Design review of an antibody Fv against TnpV

The target is the TnpV protein from Bacillota, possibly a single domain of it.

Target sequence: MMELTYTMQGDYLIPDLALQEEEIHIGKYGMLRRTFLKNHRKGTYASLMMSGKLNSHLMEIDRIAKERIETITTKLLENNPAPDKAIDPMGWTGHMNNLRHSAEESVLTELVYS

Starting Fv, with VH and VL each numbered sequentially: VH: EVQLQESGPSLVKPSQTLSLTCSVTGDSLFGFYQSWIRKFPGNKLEYMGYIMLGGTTNYHPSLKSRISITRDTSKNQHYLQLSSVTTEDTATYYCANLLDGYWGEGTLVTVSA VL: DIVLTQSPATLSVTPGDSVSLSCRASQSVGFNLHWYQQKSHESPRLLIKYASILESGIPSRFSGSGSGTDFTLSINSVETEDFGMYFCQQSRSSPYTFGGGTKLEIK

Co-folded model of the target and the binder:
Amino acid sequence: MMELTYTMQGDYLIPDLALQEEEIHIGKYGMLRRTFLKNHRKGTYASLMMSGKLNSHLMEIDRIAKERIETITTKLLENNPAPDKAIDPMGWTGHMNNLRHSAEESVLTELVYS
Amino acid sequence: EVQLQESGPSLVKPSQTLSLTCSVTGDSLFGFYQSWIRKFPGNKLEYMGYIMLGGTTNYHPSLKSRISITRDTSKNQHYLQLSSVTTEDTATYYCANLLDGYWGEGTLVTVSA
Amino acid sequence: DIVLTQSPATLSVTPGDSVSLSCRASQSVGFNLHWYQQKSHESPRLLIKYASILESGIPSRFSGSGSGTDFTLSINSVETEDFGMYFCQQSRSSPYTFGGGTKLEIK
Repeated sequence: MMELTYTMQGDYLIPDLALQEEEIHIGKYGMLRRTFLKNHRKGTYASLMMSGKLNSHLMEIDRIAKERIETITTKLLENNPAPDKAIDPMGWTGHMNNLRHSAEESVLTELVYS
Repeated sequence: EVQLQESGPSLVKPSQTLSLTCSVTGDSLFGFYQSWIRKFPGNKLEYMGYIMLGGTTNYHPSLKSRISITRDTSKNQHYLQLSSVTTEDTATYYCANLLDGYWGEGTLVTVSA
Repeated sequence: DIVLTQSPATLSVTPGDSVSLSCRASQSVGFNLHWYQQKSHESPRLLIKYASILESGIPSRFSGSGSGTDFTLSINSVETEDFGMYFCQQSRSSPYTFGGGTKLEIK
């Protein structure tokens, strides 16, 4: 059975499960954003922490980054069709990985590392 | 269909604060990210800054001491304030979502004594 | 700041011609280069995003290519509605910047 523990957040006790669940939802791009803000935007990081808005910001960045990467990758594929997967499966995989990497790099610079 | 519309005074005196409102209609998804851009006489476009969900902002370094971008999500409105204006701030001001390429109609602001 | 240099400054063409507009960045912007069209008394209209992705509703005679520092906007068979200003814009590094523009005019 799960044991319920608490952490003080401002004036309120917040269940640790709710805090852990929020961290689980931060995701890859949220964690990259957190690291970037902590190292390169210290004033912004501190402001978000002090206002209690850091985790919601990180979760939203992660959500939007994933959506944009998928959308951009899809549109890049439309403009740059992959080799036939049945005929050249390694060429197909390499092509798809390159498209996703290009989309990811573009989104990282616009949303995560800004 | 998303539409953006700038509003505010068309004439501002030097040393005053320029204040503009951007109203967003249609899909409210674009309230997540909003930018301000201005076009000077002679067709030079200058990015001024943006505001993102959660209230985080990014400003052009040359404007950082004079600019404030804020928002009211309940009204789907974004606001630009530019303090201590000079005649060099005369431009057409646009609100836009530069990530998705949606622009307002623009509003000419003249700074003149 | 990343400087975007557009050339030529003015391009005079007859409808039906095919043209290419250049944008050169002072340092690499990867694929974070976007193309806008702006006609007189109108707001900018996004044509191409991320160097080569055609925006929804933009005619297929428009295309983009390039990466890093050198980018091209191509218009296949220019139509009368295409005359106006064209700007490139980078989103690689803050502050975001625009090119000085290319005027596409009839002649």

All structures and outcomes here are computed predictions, untested by experiment.

Trial 1 puts asparagine in place of VL Gly30, and the predicted effect is strongly negative. The glycine has no steady contact with the target, yet the variant cannot be placed reliably, a loss the contacts do not explain.

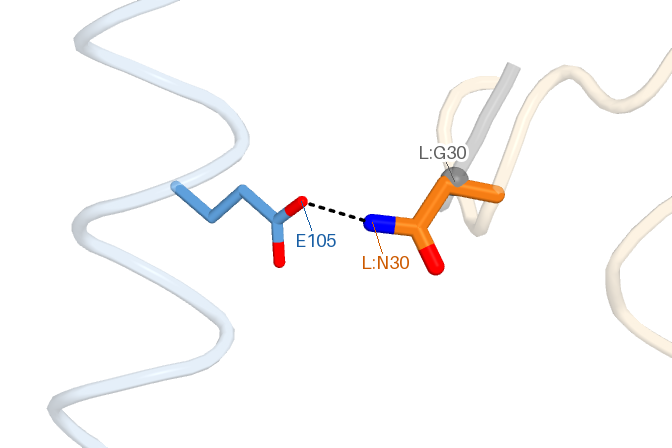
Asparagine in place of VL Gly30 near target Glu105, with the old side chain gray, the new one orange and the target blue. Only one of the repeated predictions is pictured each time, with dashes for its possible hydrogen bonds; the text follows the consensus of the predictions, so the two can differ.

Trial 2, leucine in place of VL Ile53, has a strongly negative predicted effect. The isoleucine rests against target Ile72, Lys75 and Leu76, while the leucine variant finds no dependable binding mode. As the two are isomers, shape probably matters here as well as hydrophobicity.

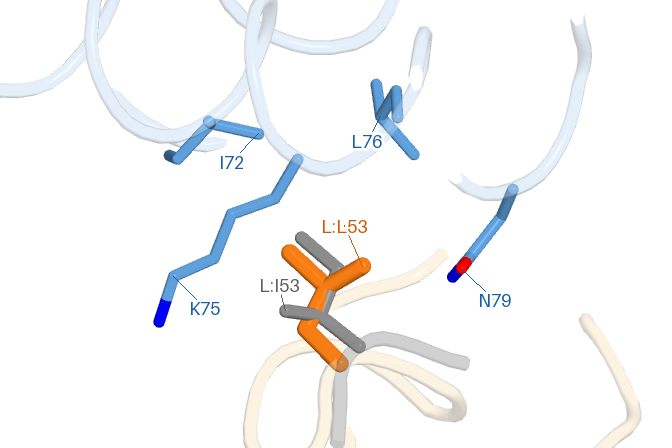
Leucine in place of VL Ile53, with target Ile72, Lys75, Leu76 and Asn79.

Trial 3 combines valine in place of VH Leu53, serine in place of VH Thr56 and serine in place of VL Tyr50. The predicted effect is large and negative, leaving the complex unresolved. The original VH residues touch target Glu60 and Leu48, respectively. The tyrosine hydrogen-bonds to target Arg68 and Glu110 and lies against Ile72 and Ser106. Serine lacks that reach, making it a likely but unproven culprit.

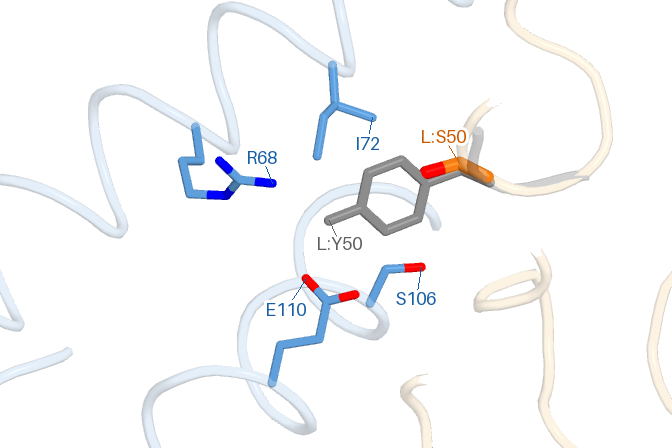
Serine in place of VL Tyr50, overlaid on the earlier pose, with target Arg68, Ile72, Ser106 and Glu110.

With asparagine in place of VH Tyr50, trial 4 is strongly negative in the prediction. The tyrosine hydrogen-bonds to the target's C-terminal Ser114, and the variant's position is uncertain. Asparagine may be too short to supply either that bond or the ring's bulk.

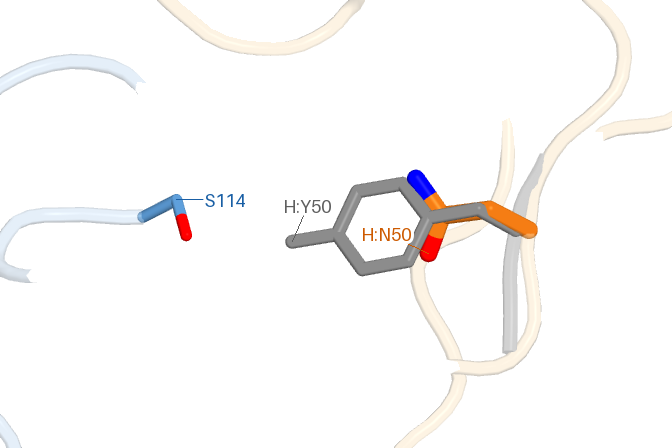
Asparagine in place of VH Tyr50, overlaid on the earlier pose, with target Ser114.

Trial 5 brings serine in place of VH Leu53, arginine in place of VL Lys49 and glycine in place of VL Tyr50. The predicted effect is heavily negative, with no reliable docking. The framework lysine has no steady target contact, so losing the well-connected tyrosine or the leucine's contact with target Glu60 seems the likelier cause.

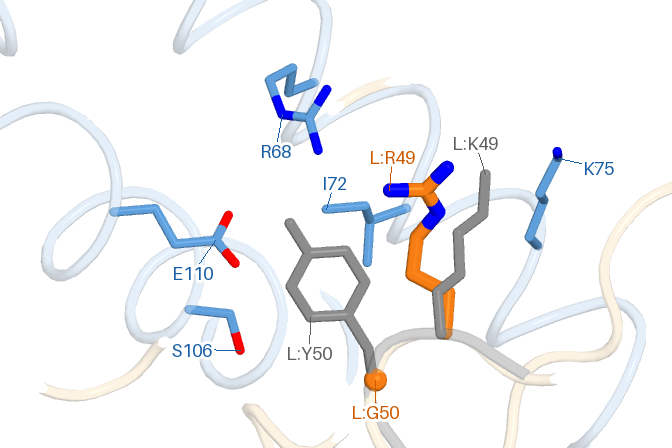
Glycine in place of VL Tyr50 and arginine in place of VL Lys49, overlaid on the earlier pose, with target Arg68, Ile72, Lys75, Ser106 and Glu110.

Trial 6 uses isoleucine in place of VH Phe32, serine in place of VH Gly54 and alanine in place of VL Asn32. The predicted effect is sharply negative, and no convincing complex forms. The phenylalanine covers target Glu60 and Ile64, and the glycine only grazes the target. The asparagine hydrogen-bonds to target Ser106, Thr109 and Glu110, which alanine's methyl cannot do, though the mutations' individual costs are unknown.

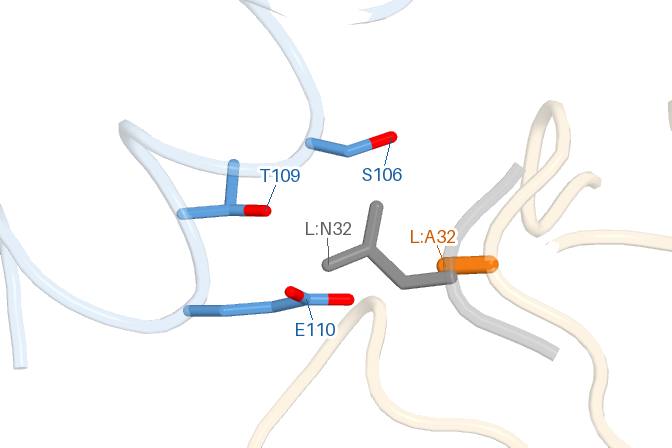
Alanine in place of VL Asn32, with target Ser106, Thr109 and Glu110.

Trial 7 introduces lysine in place of VH Tyr33, phenylalanine in place of VH Met52 and serine in place of VH Thr56. The predicted effect is positive, and all three enter the running best. Where the tyrosine had no steady contact, the lysine hydrogen-bonds to target Ser114 and the Glu110 backbone. The phenylalanine turns methionine's glancing touches into packing against target Arg33, Ile61, Leu111 and Ser114. The serine trades contact with target Leu48 for a bond to the Ser114 backbone, while VH Tyr50 loses its bond to that residue. Together the mutations appear to secure the target's C-terminus.

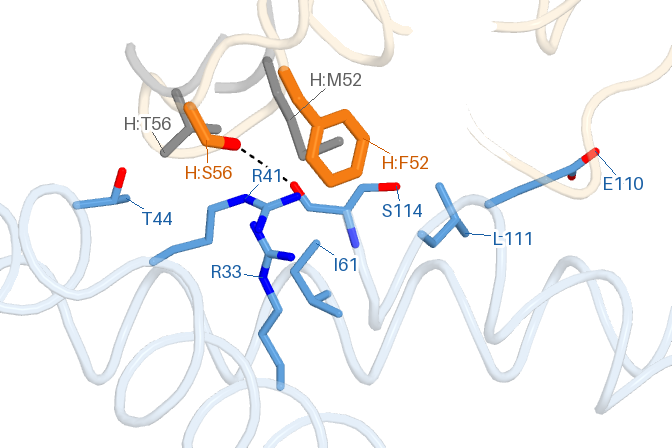
Phenylalanine in place of VH Met52 and serine in place of VH Thr56, with the old binder overlaid on the new pose and target Arg33, Ile61, Leu111 and Ser114 among the residues drawn.

In trial 8, valine in place of VH Phe52, arginine in place of VH Ser56 and alanine in place of VL Ser91 have a strongly negative predicted effect. Valine keeps only the contact with target Ser114, the arginine approaches the like-charged target Arg41, and alanine loses serine's hydrogen bond to target Glu110. The Fv shifts and VH Lys33 loses its bonds. Any of these could contribute.

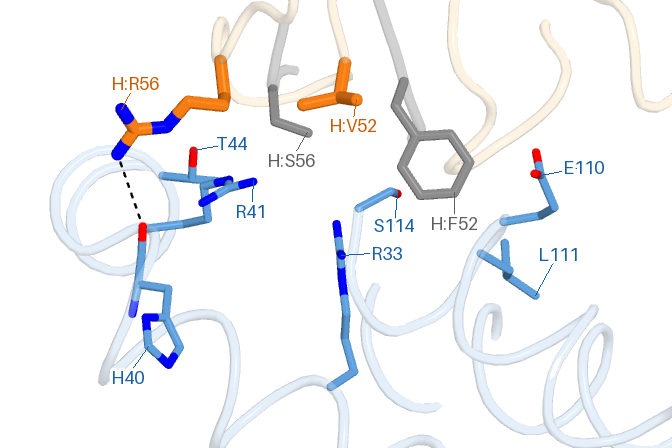
Valine in place of VH Phe52 and arginine in place of VH Ser56, with target residues including Arg33, Arg41, Leu111 and Ser114.

Trial 9 tests asparagine in place of VL Gly30 on the current running best, and the predicted effect is negative. The asparagine gains a hydrogen bond to target Glu105 and VL Ser52 gains one to Asn79, but VL Tyr50 loses its bond to Arg68. Since the mutation hurts in both backgrounds, the loop may need glycine's backbone freedom.

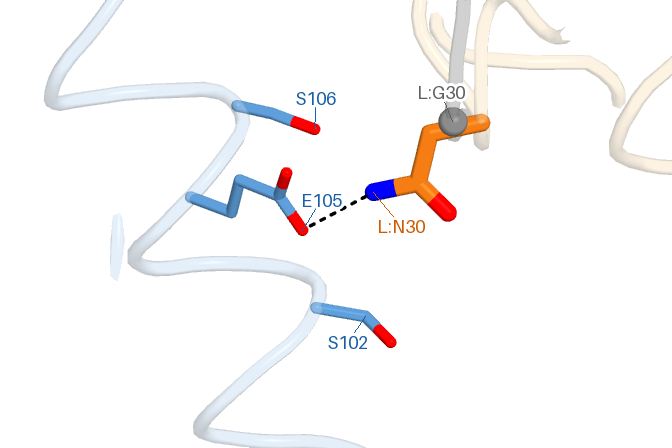
Asparagine in place of VL Gly30, with target Ser102, Glu105 and Ser106.

Trial 10 has phenylalanine in place of VH Tyr50, aspartate in place of VH Leu53 and aspartate in place of VL Tyr50. Their predicted effect is negative. The phenylalanine gives up a faint touch on target Ser114, and the VH aspartate loses leucine's packing on Ile61. The VL aspartate forms a salt bridge with target Arg68 but sits near Glu110, probably repelling a residue that tyrosine bonded. The Fv also moves, taking VH Phe32 off target Ile64 and Arg68.

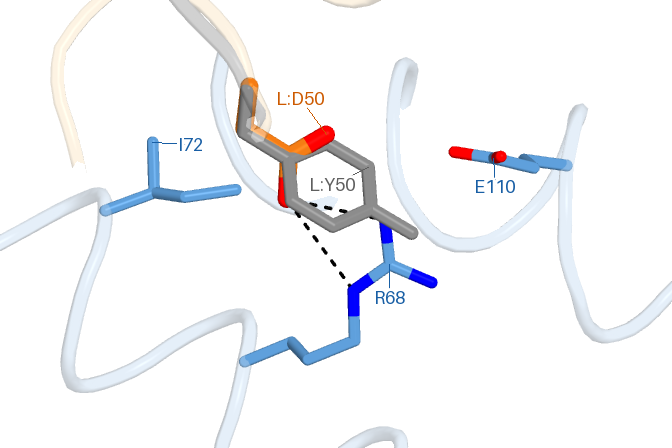
Aspartate in place of VL Tyr50, with the old binder overlaid on the new pose and target Arg68, Ile72 and Glu110.

Trial 11 puts aspartate in place of VH Gly54. The predicted effect is positive, and the mutation joins the running best. Glycine only brushes this surface, whereas aspartate forms a salt bridge with target Arg33 and settles against Thr44 and His57. These gains seem to outweigh losing VH Leu53's contact with target Ile61 and VH Ser56's bond to Ser114.

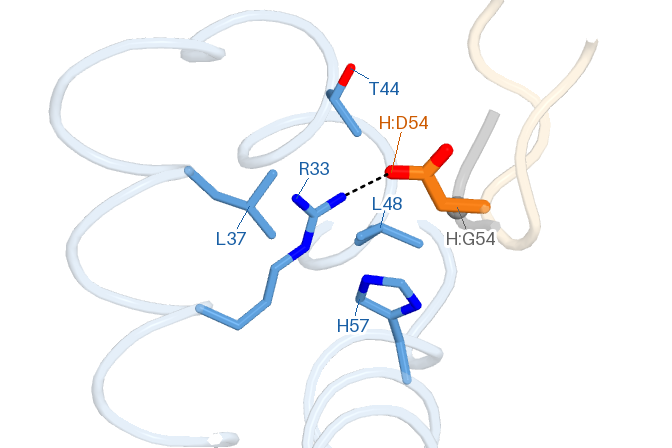
Aspartate in place of VH Gly54, with target Arg33, Leu37, Thr44, Leu48 and His57.

For trial 12, with lysine in place of VH Leu29, leucine in place of VL Phe31 and asparagine in place of VL Ser94, the predicted effect is positive, and all are carried forward. VH 29 and VL 94 have no steady target contact before or after. The new leucine only skims target Leu76, Ser102 and Ser106, where phenylalanine packed on Ser102. VH Leu99 regains a backbone hydrogen bond to target Arg68, but the contacts do not clearly explain the improvement.

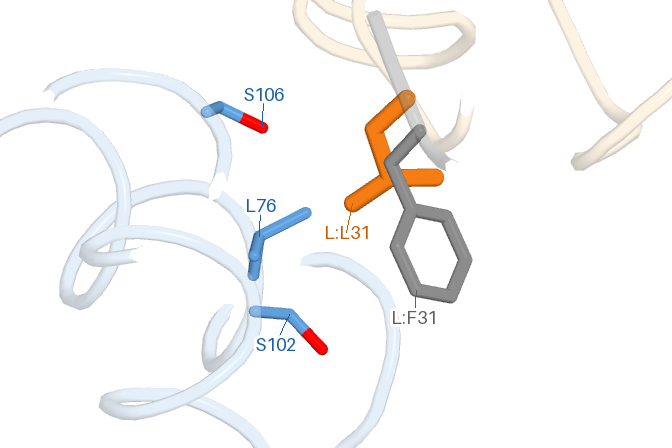
Leucine in place of VL Phe31, with target Leu76, Ser102 and Ser106.

Trial 13 pairs glutamate in place of VH Asp54 with valine in place of VL Ile53 and tyrosine in place of VL Ser91. The predicted effect is negative. Glutamate preserves the salt bridge and packing, which points toward the VL mutations. Valine no longer reaches target Ile72 or Leu76, and tyrosine loses serine's bond to Glu110. VL Asn32's bond to target Glu110 and VH Leu99's to Arg68 also disappear.

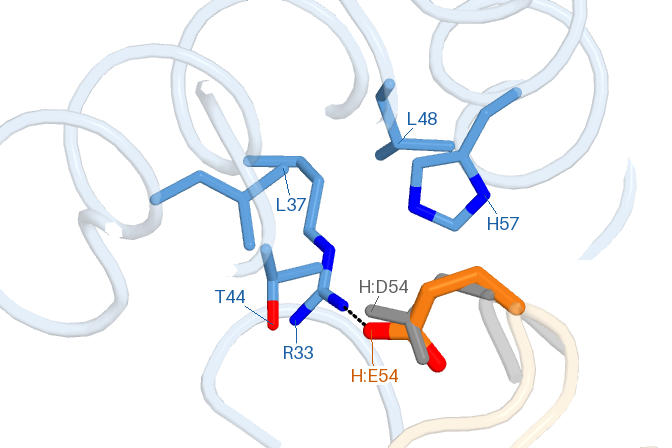
Glutamate in place of VH Asp54, with target Arg33, Leu37, Thr44, Leu48 and His57.

Trial 14 sets tyrosine in place of VH Phe52, tyrosine in place of VL Asn32 and asparagine in place of VL Tyr96. The predicted effect is strongly negative, with no trustworthy placement. The phenylalanine packs on target Ile61, Leu111 and Ser114, while VL Tyr96 scarcely reaches Glu110. A bulky ring at VL 32 may disrupt asparagine's close hydrogen-bond network.

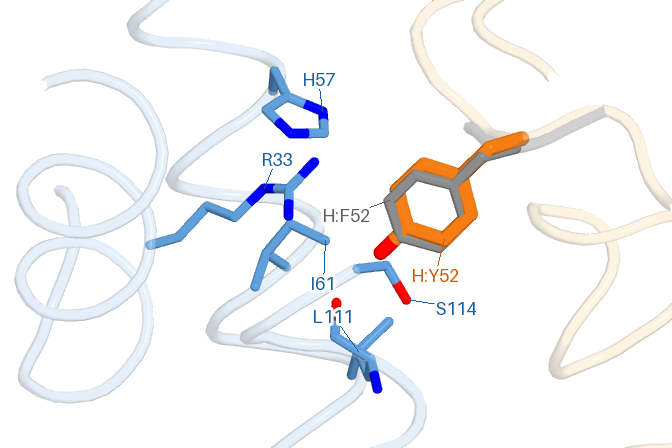
Tyrosine in place of VH Phe52, overlaid on the earlier pose, with target Arg33, His57, Ile61, Leu111 and Ser114.

Trial 15 tests tyrosine in place of VH Phe52 alone. The predicted effect is essentially neutral, and the running best stands. Tyrosine keeps the packing on target Leu111 and Ser114, exchanges Ile61 for Arg33, and hydrogen-bonds to the Leu111 backbone. Its tolerance here suggests that the VL mutations drove the loss in trial 14.

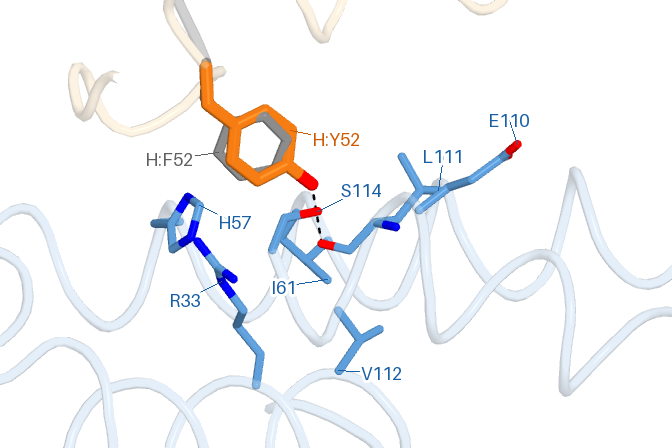
Tyrosine in place of VH Phe52, with target residues including Arg33, Ile61, Leu111 and Ser114.

The best design overall comes from trial 12 and is predicted to be far better than the start, with a confidently modelled interface. It carries VH Lys29, Lys33, Phe52, Asp54 and Ser56, and VL Leu31 and Asn94.

Final sequence: VH: EVQLQESGPSLVKPSQTLSLTCSVTGDSKFGFKQSWIRKFPGNKLEYMGYIFLDGSTNYHPSLKSRISITRDTSKNQHYLQLSSVTTEDTATYYCANLLDGYWGEGTLVTVSA VL: DIVLTQSPATLSVTPGDSVSLSCRASQSVGLNLHWYQQKSHESPRLLIKYASILESGIPSRFSGSGSGTDFTLSINSVETEDFGMYFCQQSRSNPYTFGGGTKLEIK

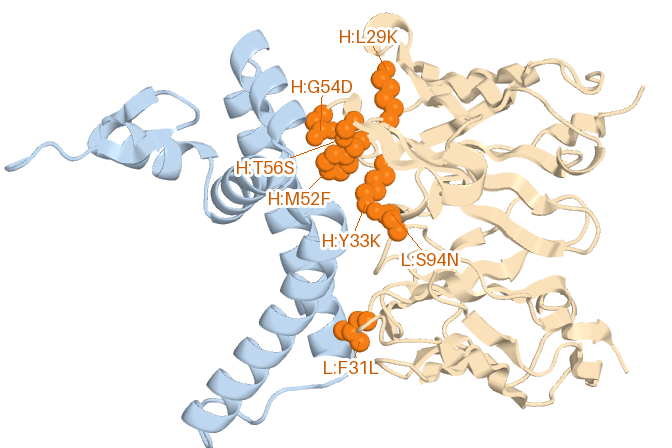
The whole final complex, with the target pale blue, the binder pale orange and side chains that differ from the start as orange spheres.

The predictions favor a binder that surrounds target Arg68 and Glu110 with suitable polar partners. VL Tyr50 bridges both, VL Asn32 and Ser91 bond to Glu110, and VH Asp100 and the VH Leu99 backbone hold Arg68. Around the target's C-terminus they favor lysine at VH 33 and an aromatic ring at VH 52, although the two were introduced together, plus an acid at VH 54 facing target Arg33. The best design also retains hydrophobic packing from VH Phe32 on target Ile64 and VL Ile53 on Ile72 and Leu76, and a salt bridge from VL Arg92 to target Glu105.

The predictions argue against asparagine at VL 30 or VH 50 and leucine at VL 53. On the weaker evidence of combined mutations, they also disfavor replacing VL Asn32, Tyr50 or Ser91, shrinking VH 52, and placing positive charge near target Arg41 or negative charge beside target Glu110.